Researcher: The target is a DUF559 domain-containing protein: MRANRRKNTGPEITLRRALREAGLSGYRLQWKVPGRPDIAYPGRKVAIFVNGCFWHMCPRCNLPLPRSNQDYWIPKLRRNKERDSEKREALEETGWTVITVWECEIRTEIEAVVGRIAHELDGRSKEL

The starting antibody Fv is: VH: QVQLVQSGAEVKKPGASVKVSCKGSGYRFKVHSMHWVRQAPGQRLEWIGEIKILMPETKYNQKFKGRVTLTVDISASTAYMELSSLRSEDTAVYYCARLEYKDSSAFDIWGQGTLVTVSS VL: DVVMTQSPLSLPVTPGEPASISCRSSQSLLWNDGNNRLNWYLQKPGQSPQLLIYGASNRASGVPDRFSGSGSGTDFTLKISRVEAEDVGVYYCMQTLWSPLTFGQGTKVEIK

Computed backbone of the complex, before any changes:
Amino acid sequence: MRANRRKNTGPEITLRRALREAGLSGYRLQWKVPGRPDIAYPGRKVAIFVNGCFWHMCPRCNLPLPRSNQDYWIPKLRRNKERDSEKREALEETGWTVITVWECEIRTEIEAVVGRIAHELDGRSKEL
Amino acid sequence: QVQLVQSGAEVKKPGASVKVSCKGSGYRFKVHSMHWVRQAPGQRLEWIGEIKILMPETKYNQKFKGRVTLTVDISASTAYMELSSLRSEDTAVYYCARLEYKDSSAFDIWGQGTLVTVSS
Amino acid sequence: DVVMTQSPLSLPVTPGEPASISCRSSQSLLWNDGNNRLNWYLQKPGQSPQLLIYGASNRASGVPDRFSGSGSGTDFTLKISRVEAEDVGVYYCMQTLWSPLTFGQGTKVEIK
């Protein structure tokens, strides 16, 4: 079960392309901060996580739990949700703004996603 | 300052077409979709359609049955609405409105309106 | 199409008194993210509409705190705790969950 969700997934590529089209191409990938956000703007302390809707239990999709093998899936999905919260808290404690972006949002609401990111970037000054 | 400035009033005959412009300034034009809404005299507001600019896509109210075309000129930060086969009941004030990108999908900025009068 | 029904359609008020406007949707406006896709606008005489409330209960920037929104699903309310002369105009609710986007009939608020 080797997925590309760690980096360069289809949703991540789509989001990065949209950010470039919007003039927001100054991001970094694999920036070394808590949680290792998928996309970071370190000068403005904005971190972006691109979450798969199944693996991170997207509240927007409300996907059903797998019907078989629940002893495996329930703890795994719960642990992913807990890790998401831990990453957010660790980043926020050091002054980062954390934006979670769902793959369903990228597919259906990409302008809203980019607009939220732009809003946060426009509201923060670069740190020197 | 964020603003939407529309083209001036128009008088048209039935069967003609009209093209209303809407110039956006003071914001990132590409990252907000543009909506068009009209208001006939004494009537409620009526949604015409939407144009997404960053990843281009249009949606139309089916009431207009292919009579409306939404376009943009990104280099001029200008959106256009063209309505064809005009009828007297198309007499209205036409507004452009910027969609605010948060999950509420609200129109936070409106143009001043363009009166289109259709009369024989 | 989703029908938005406002009540009352005409609301004469005395300055300083409260006002309340109801908006009912023919379909639920509660989205799977927990937010209601319901907005309120004021159109003052001779002006374009202006946003008052987004997501049923959130005041837009610059909107006085005498305006408040409430409700969920199909039933929504806009309240003005103390009406001022500048609050006259037509109030519209609008839904943005279902295509086509639809508005209520409007509620004309005026000083009696």

Where does it sit?

Modeller: The heavy chain (HC) covers helical target surface around E21 and A22 and from I110 to D122, while the light chain (LC) reaches the target's loop residue R60. Antibody residues carry HC or LC, target residues have no prefix, and numbering is sequential along each chain. All structures and outcomes here are computed predictions, untested by experiment.

Researcher: Take the start as the parent sequence. What about three HC swaps: R to N at position 28, L to M at 54 and Y to S at 101?

Modeller: HC R28 forms a salt bridge with D122, HC L54 nestles among E21, A22, E111 and V114, and HC Y101 lies against A112, G115, R116 and H119. Predicted affinity is lower. The variant has no reliable pose, though losing a charge and an aromatic ring may contribute.

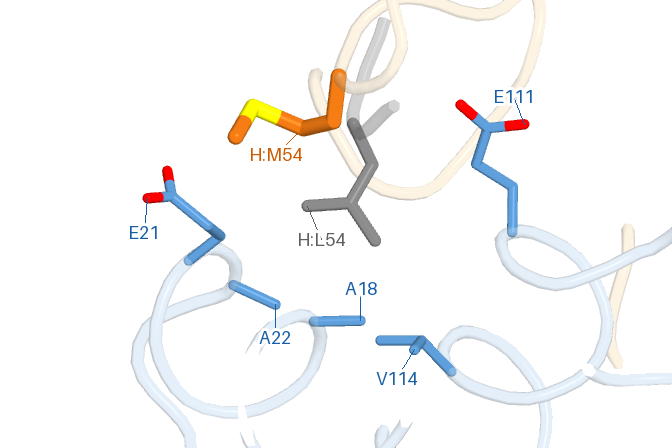
HC L to M at position 54 is overlaid on the parent pose near A22 and V114, with the old side chain gray, the new orange and target residues blue. Here and below, any dashes link polar atoms that lie close in one sampled model; the description keeps to bonds found in a majority of the models.

Researcher: And LC R to D at position 37?

Modeller: LC R37 sits near R60, positive beside positive. The swap gives a predicted loss. An acid might seem a better neighbour, but its placement is uncertain and the contacts don't explain the result.

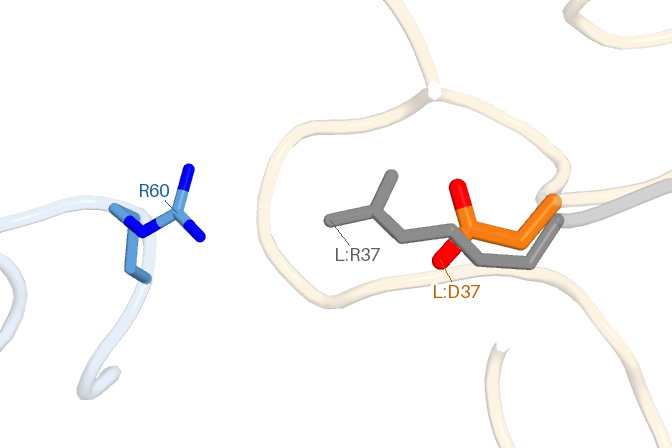
LC R to D at position 37 is overlaid on the parent pose beside R60.

Researcher: What about HC L to E at position 54, with LC N to W at 32 and R to W at 37?

Modeller: HC L54 touches E21 and E111, LC N32 hydrogen-bonds to the backbone of R60, and LC R37 lies nearby. Predicted affinity is lower, with no dependable pose. Placing an acid between target glutamates is one possible cost.

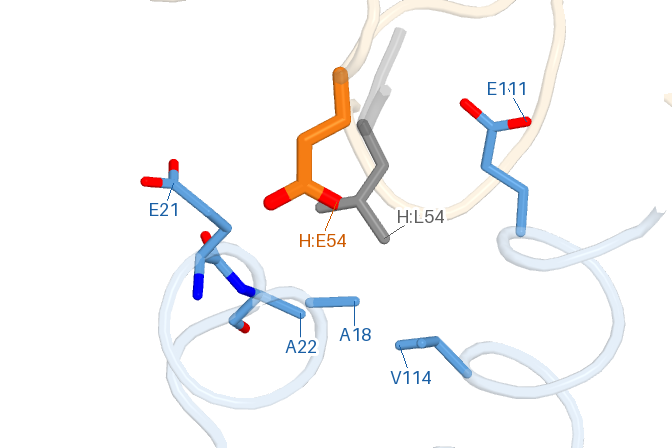
HC L to E at position 54 is overlaid on the parent pose near E21 and E111.

Researcher: Suppose we combine HC M to I at position 55, HC P to N at 56 and LC W to H at 98.

Modeller: HC M55 touches I110 and makes a backbone hydrogen bond with E111; the others lack consistent contact. Predicted affinity is higher, and all three swaps enter the parent sequence. HC I55 rests against E111, HC S33 gains a backbone hydrogen bond with E111, HC R28 reaches L24, and HC V31 trades G115 for A118. The loops may settle differently, but no single swap can take the credit.

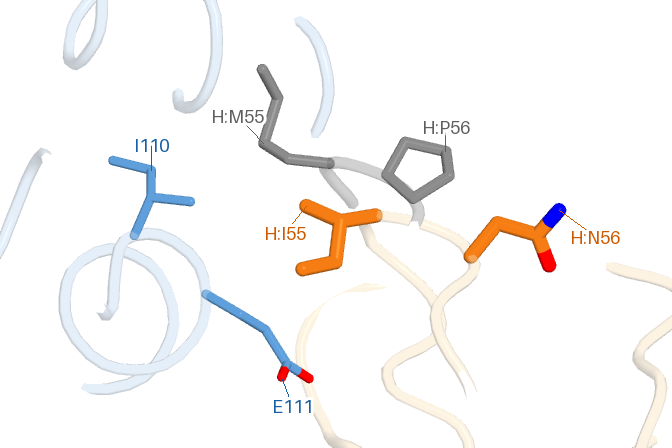
HC M to I at position 55 and P to N at 56 appear with I110 and E111.

Researcher: What does HC R to Q at position 28 do alone?

Modeller: HC R28 leans on L24 and pairs with D122. The predicted loss is large, and the pose becomes uncertain. Glutamine, like asparagine earlier, is neutral and shorter, suggesting that charge and reach matter here.

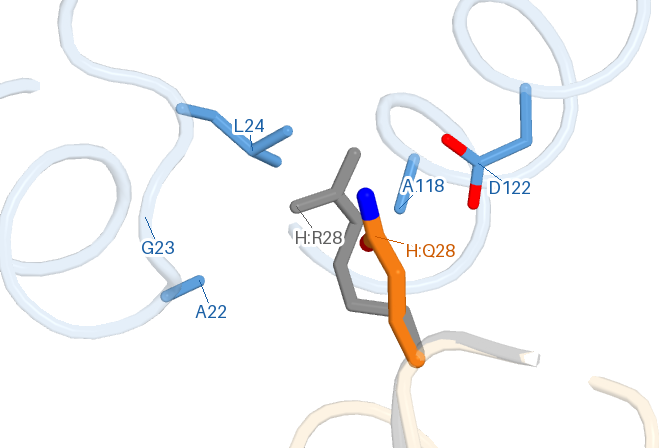
HC R to Q at position 28 is overlaid on the parent pose near L24 and D122.

Researcher: How about HC H to Y at position 32 with Y to V at 101?

Modeller: HC H32 grazes E111, while HC Y101 hydrogen-bonds to it and covers A112, G115 and R116. Predicted affinity is far lower. New contacts are unclear, but valine probably cannot span the flat helix surface that alanine and glycine offer a ring.

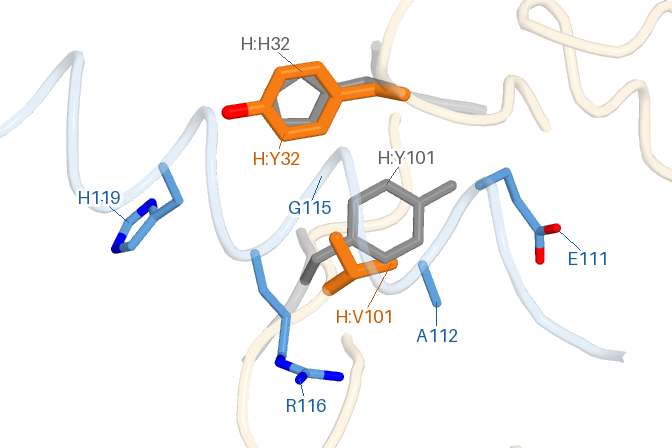
HC H to Y at position 32 and Y to V at 101 appear with E111, G115 and R116.

Researcher: And HC K to E at position 102?

Modeller: HC K102 only brushes H119. Reversing its charge brings a large predicted loss and no trustworthy pose. That light contact explains little, though repulsion from the acidic E120 is plausible.

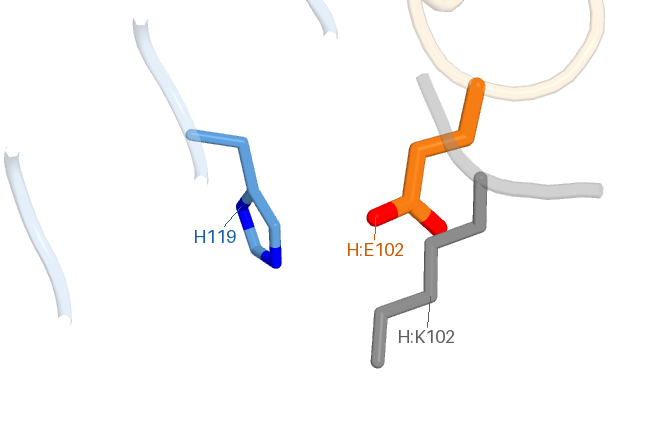
HC K to E at position 102 appears beside H119.

Researcher: Consider HC K to Y at position 30, HC V to L at 31 and LC N to S at 32.

Modeller: HC K30 forms a salt bridge with E21, HC V31 fits against A22 and A118, and LC N32 bonds to the R60 backbone. This variant has much lower predicted affinity. Its placement is unresolved, so lost charge pairing and crowding at the alanines remain guesses.

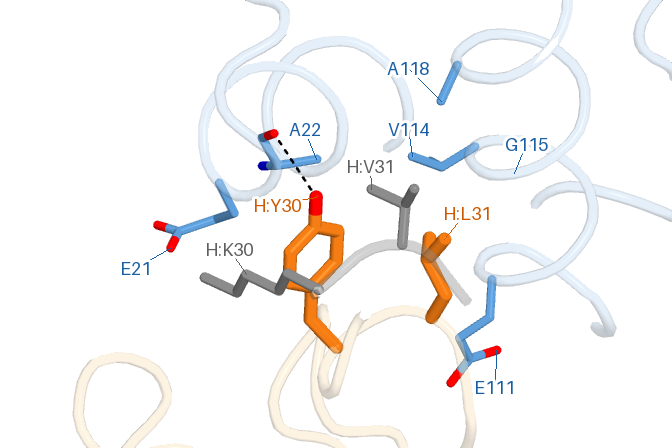
HC K to Y at position 30 and V to L at 31 appear with E21, A22 and A118.

Researcher: What about HC K to H at position 52 and E to H at 100?

Modeller: HC K52 lies against E111, and HC E100 hydrogen-bonds to H119. A large predicted loss follows, without a settled pose. Histidine is mostly neutral, so it may replace neither charged side chain well.

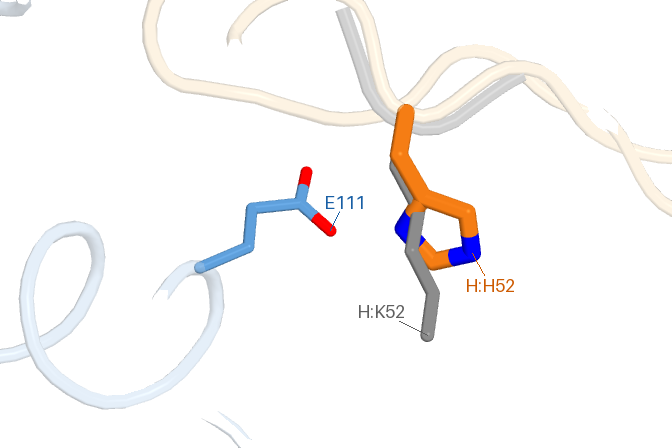
HC K to H at position 52 is overlaid on the parent pose beside E111.

Researcher: And HC S to D at position 33 with LC N to G at 32?

Modeller: HC S33 and LC N32 make hydrogen bonds involving backbone, with E111 and R60 respectively. Predicted affinity is far lower, and the geometry is uncertain. Aspartate may repel E111, while glycine has no side chain to offer R60.

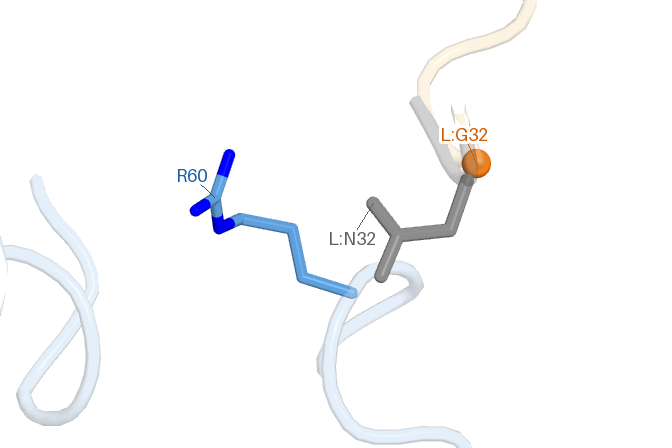
LC N to G at position 32 is overlaid on the parent pose beside R60.

Researcher: What happens with LC W to Y at position 31?

Modeller: LC W31 makes only glancing contact with R60. The swap gives a predicted gain and joins the parent sequence. LC Y31 hydrogen-bonds to R60 and E109 and rests against E109. Its hydroxyl probably suits this charged loop surface better than tryptophan's bulk.

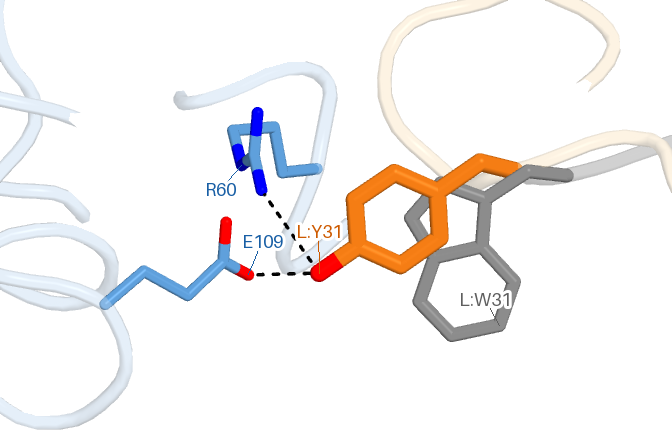
LC W to Y at position 31 appears with R60 and E109.

Researcher: How about HC L to I at position 54 with LC R to L at 59?

Modeller: HC L54 spans E21, A22, E111 and V114; LC R59 has no stable target partner. Predicted affinity is lower. HC I54 retains only V114, and HC R28 comes near the similarly charged R44. Branching closer to the backbone may spoil the fit, though the LC swap could also contribute.

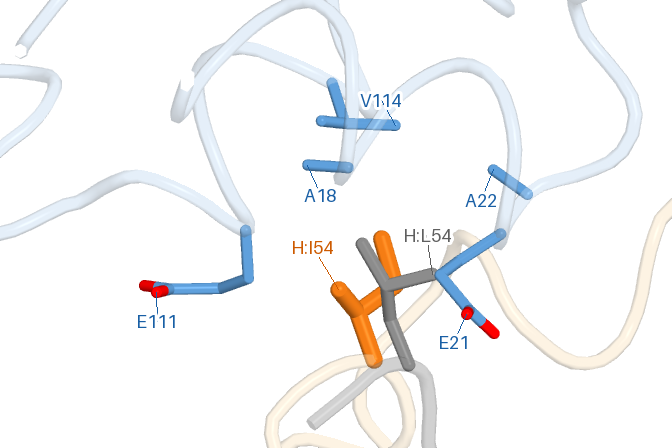
HC L to I at position 54 appears with A22, E111 and V114.

Researcher: And HC K to Y at position 52 with L to H at 54?

Modeller: Both original residues touch E111, with HC L54 also reaching across to A22. The variant shows a large predicted loss and cannot be placed reliably. Rings may fit poorly here, and a positive charge beside E111 disappears.

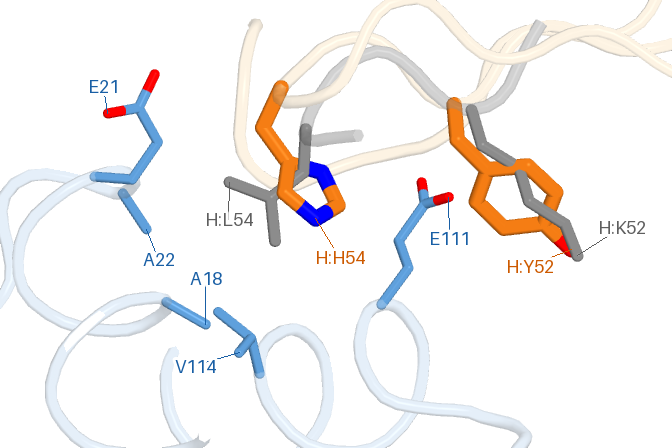
HC K to Y at position 52 and L to H at 54 are overlaid on the parent pose near E111 and V114.

Researcher: What about HC D to L at position 103 with LC S to Y at 61?

Modeller: HC D103 has no persistent contact, and LC S61 skims E127. Predicted affinity is higher, so both swaps pass into the parent sequence. Neither new residue holds a target contact, leaving the gain unexplained by the interface, although removing an acid near an acidic surface might help.

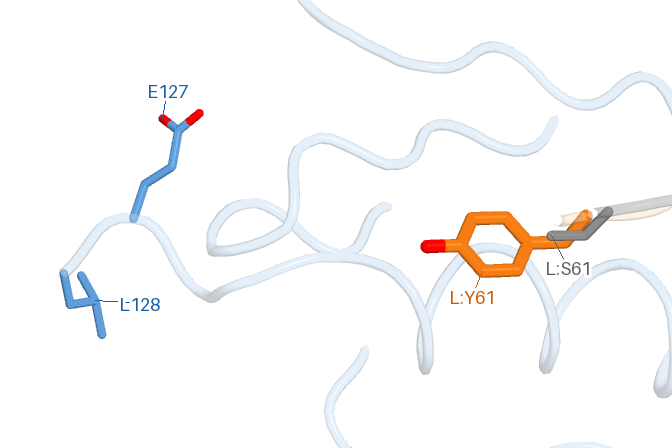
LC S to Y at position 61 appears with E127 and L128.

Researcher: Consider HC K to D at position 30 and L to F at 54.

Modeller: HC K30 hydrogen-bonds to the backbone of E21, and HC L54 sits between A22 and V114. Predicted affinity is much lower, with no clear pose. Aspartate could repel E21, and phenylalanine could be too bulky.

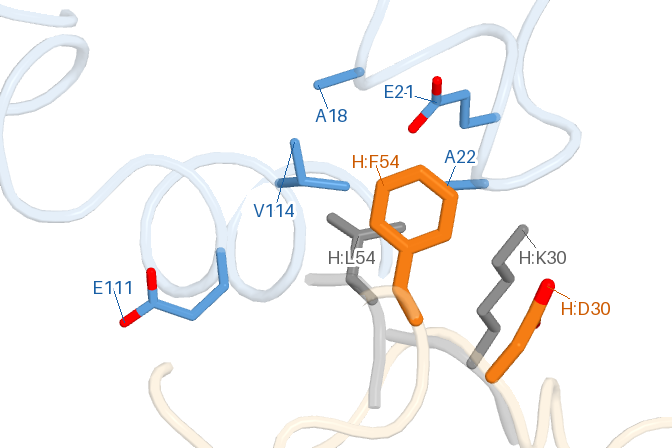
HC K to D at position 30 and L to F at 54 are overlaid on the parent pose near E21 and V114.

Researcher: How about HC E to S at position 100 with LC N to S at 32?

Modeller: HC E100 touches H119, and LC N32 hydrogen-bonds to R60. Together the swaps cause a large predicted loss. HC S100 loses steady contact and LC S32 hardly reaches R60, while HC Y101 stops packing against G115 and LC Y31 against E109. Serine seems too short at one or both positions.

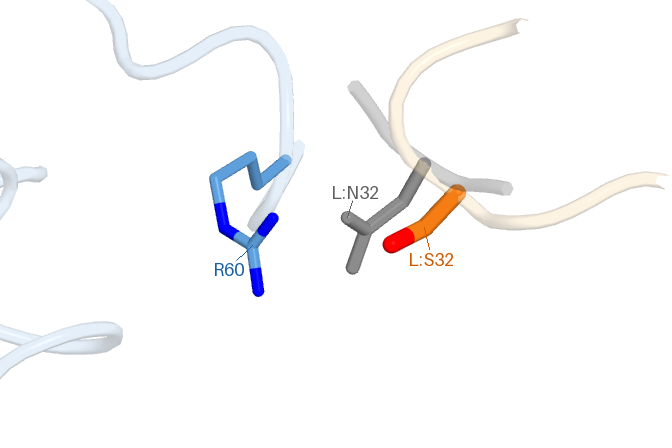
LC N to S at position 32 appears beside R60.

Researcher: And HC L to V at position 54 with LC D to L at 33?

Modeller: HC L54 contacts E21, A22, E111 and V114, while LC D33 just grazes R60. Predicted affinity is far lower. The pose is uncertain, but valine may underfill the site, or leucine may be a poor neighbour for R60.

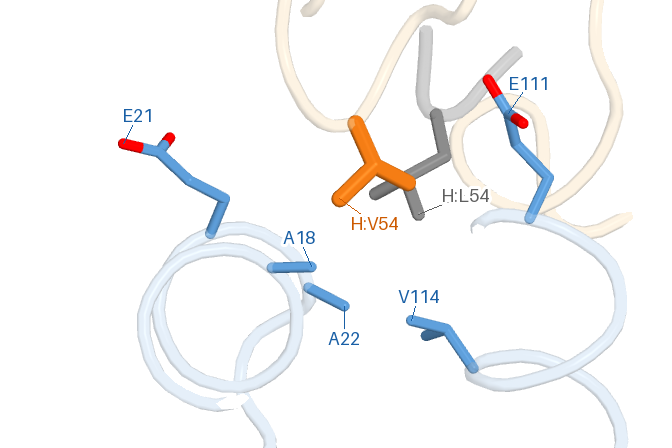
HC L to V at position 54 appears with E21, A22 and V114.

Researcher: Which design comes out best overall?

Modeller: The one carrying HC I55, N56 and L103 with LC Y31, Y61 and H98. Its modelled interface is confident, and its predicted affinity is far higher than the start's: VH: QVQLVQSGAEVKKPGASVKVSCKGSGYRFKVHSMHWVRQAPGQRLEWIGEIKILINETKYNQKFKGRVTLTVDISASTAYMELSSLRSEDTAVYYCARLEYKLSSAFDIWGQGTLVTVSS VL: DVVMTQSPLSLPVTPGEPASISCRSSQSLLYNDGNNRLNWYLQKPGQSPQLLIYGASNRAYGVPDRFSGSGSGTDFTLKISRVEAEDVGVYYCMQTLHSPLTFGQGTKVEIK

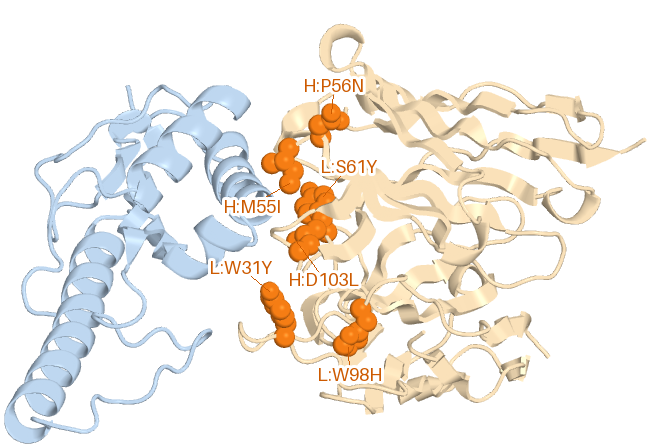
The final complex shows the target in pale blue and the binder in pale orange, with side chains that differ from the start as orange spheres.

Researcher: So what does this target want from a binder?

Modeller: The predictions favor long, positive side chains facing its acidic helices. In the best design, HC R28 pairs with D122, HC K102 with E120 and HC K52 with E111, while HC K30 bonds to the E21 backbone. Single swaps support the first two directly.

Between the charges, they favor closely fitted nonpolar groups: HC V31 against A22 and A118, HC L54 between A22 and V114, HC I55 beside E111, and the HC Y101 ring over A112 and G115. Polar partners complete the interface, with LC Y31 at E109, LC N32 at R60 and HC E100 at H119. Of these, only LC Y31 is isolated by a swap.

The predictions argue against neutralizing or reversing those positive charges, shortening the polar contacts, shrinking HC Y101 or putting aspartate at LC position 37. Every variant replacing HC L54 also shows a predicted loss, though always alongside other swaps, so leucine remains the best-supported choice there.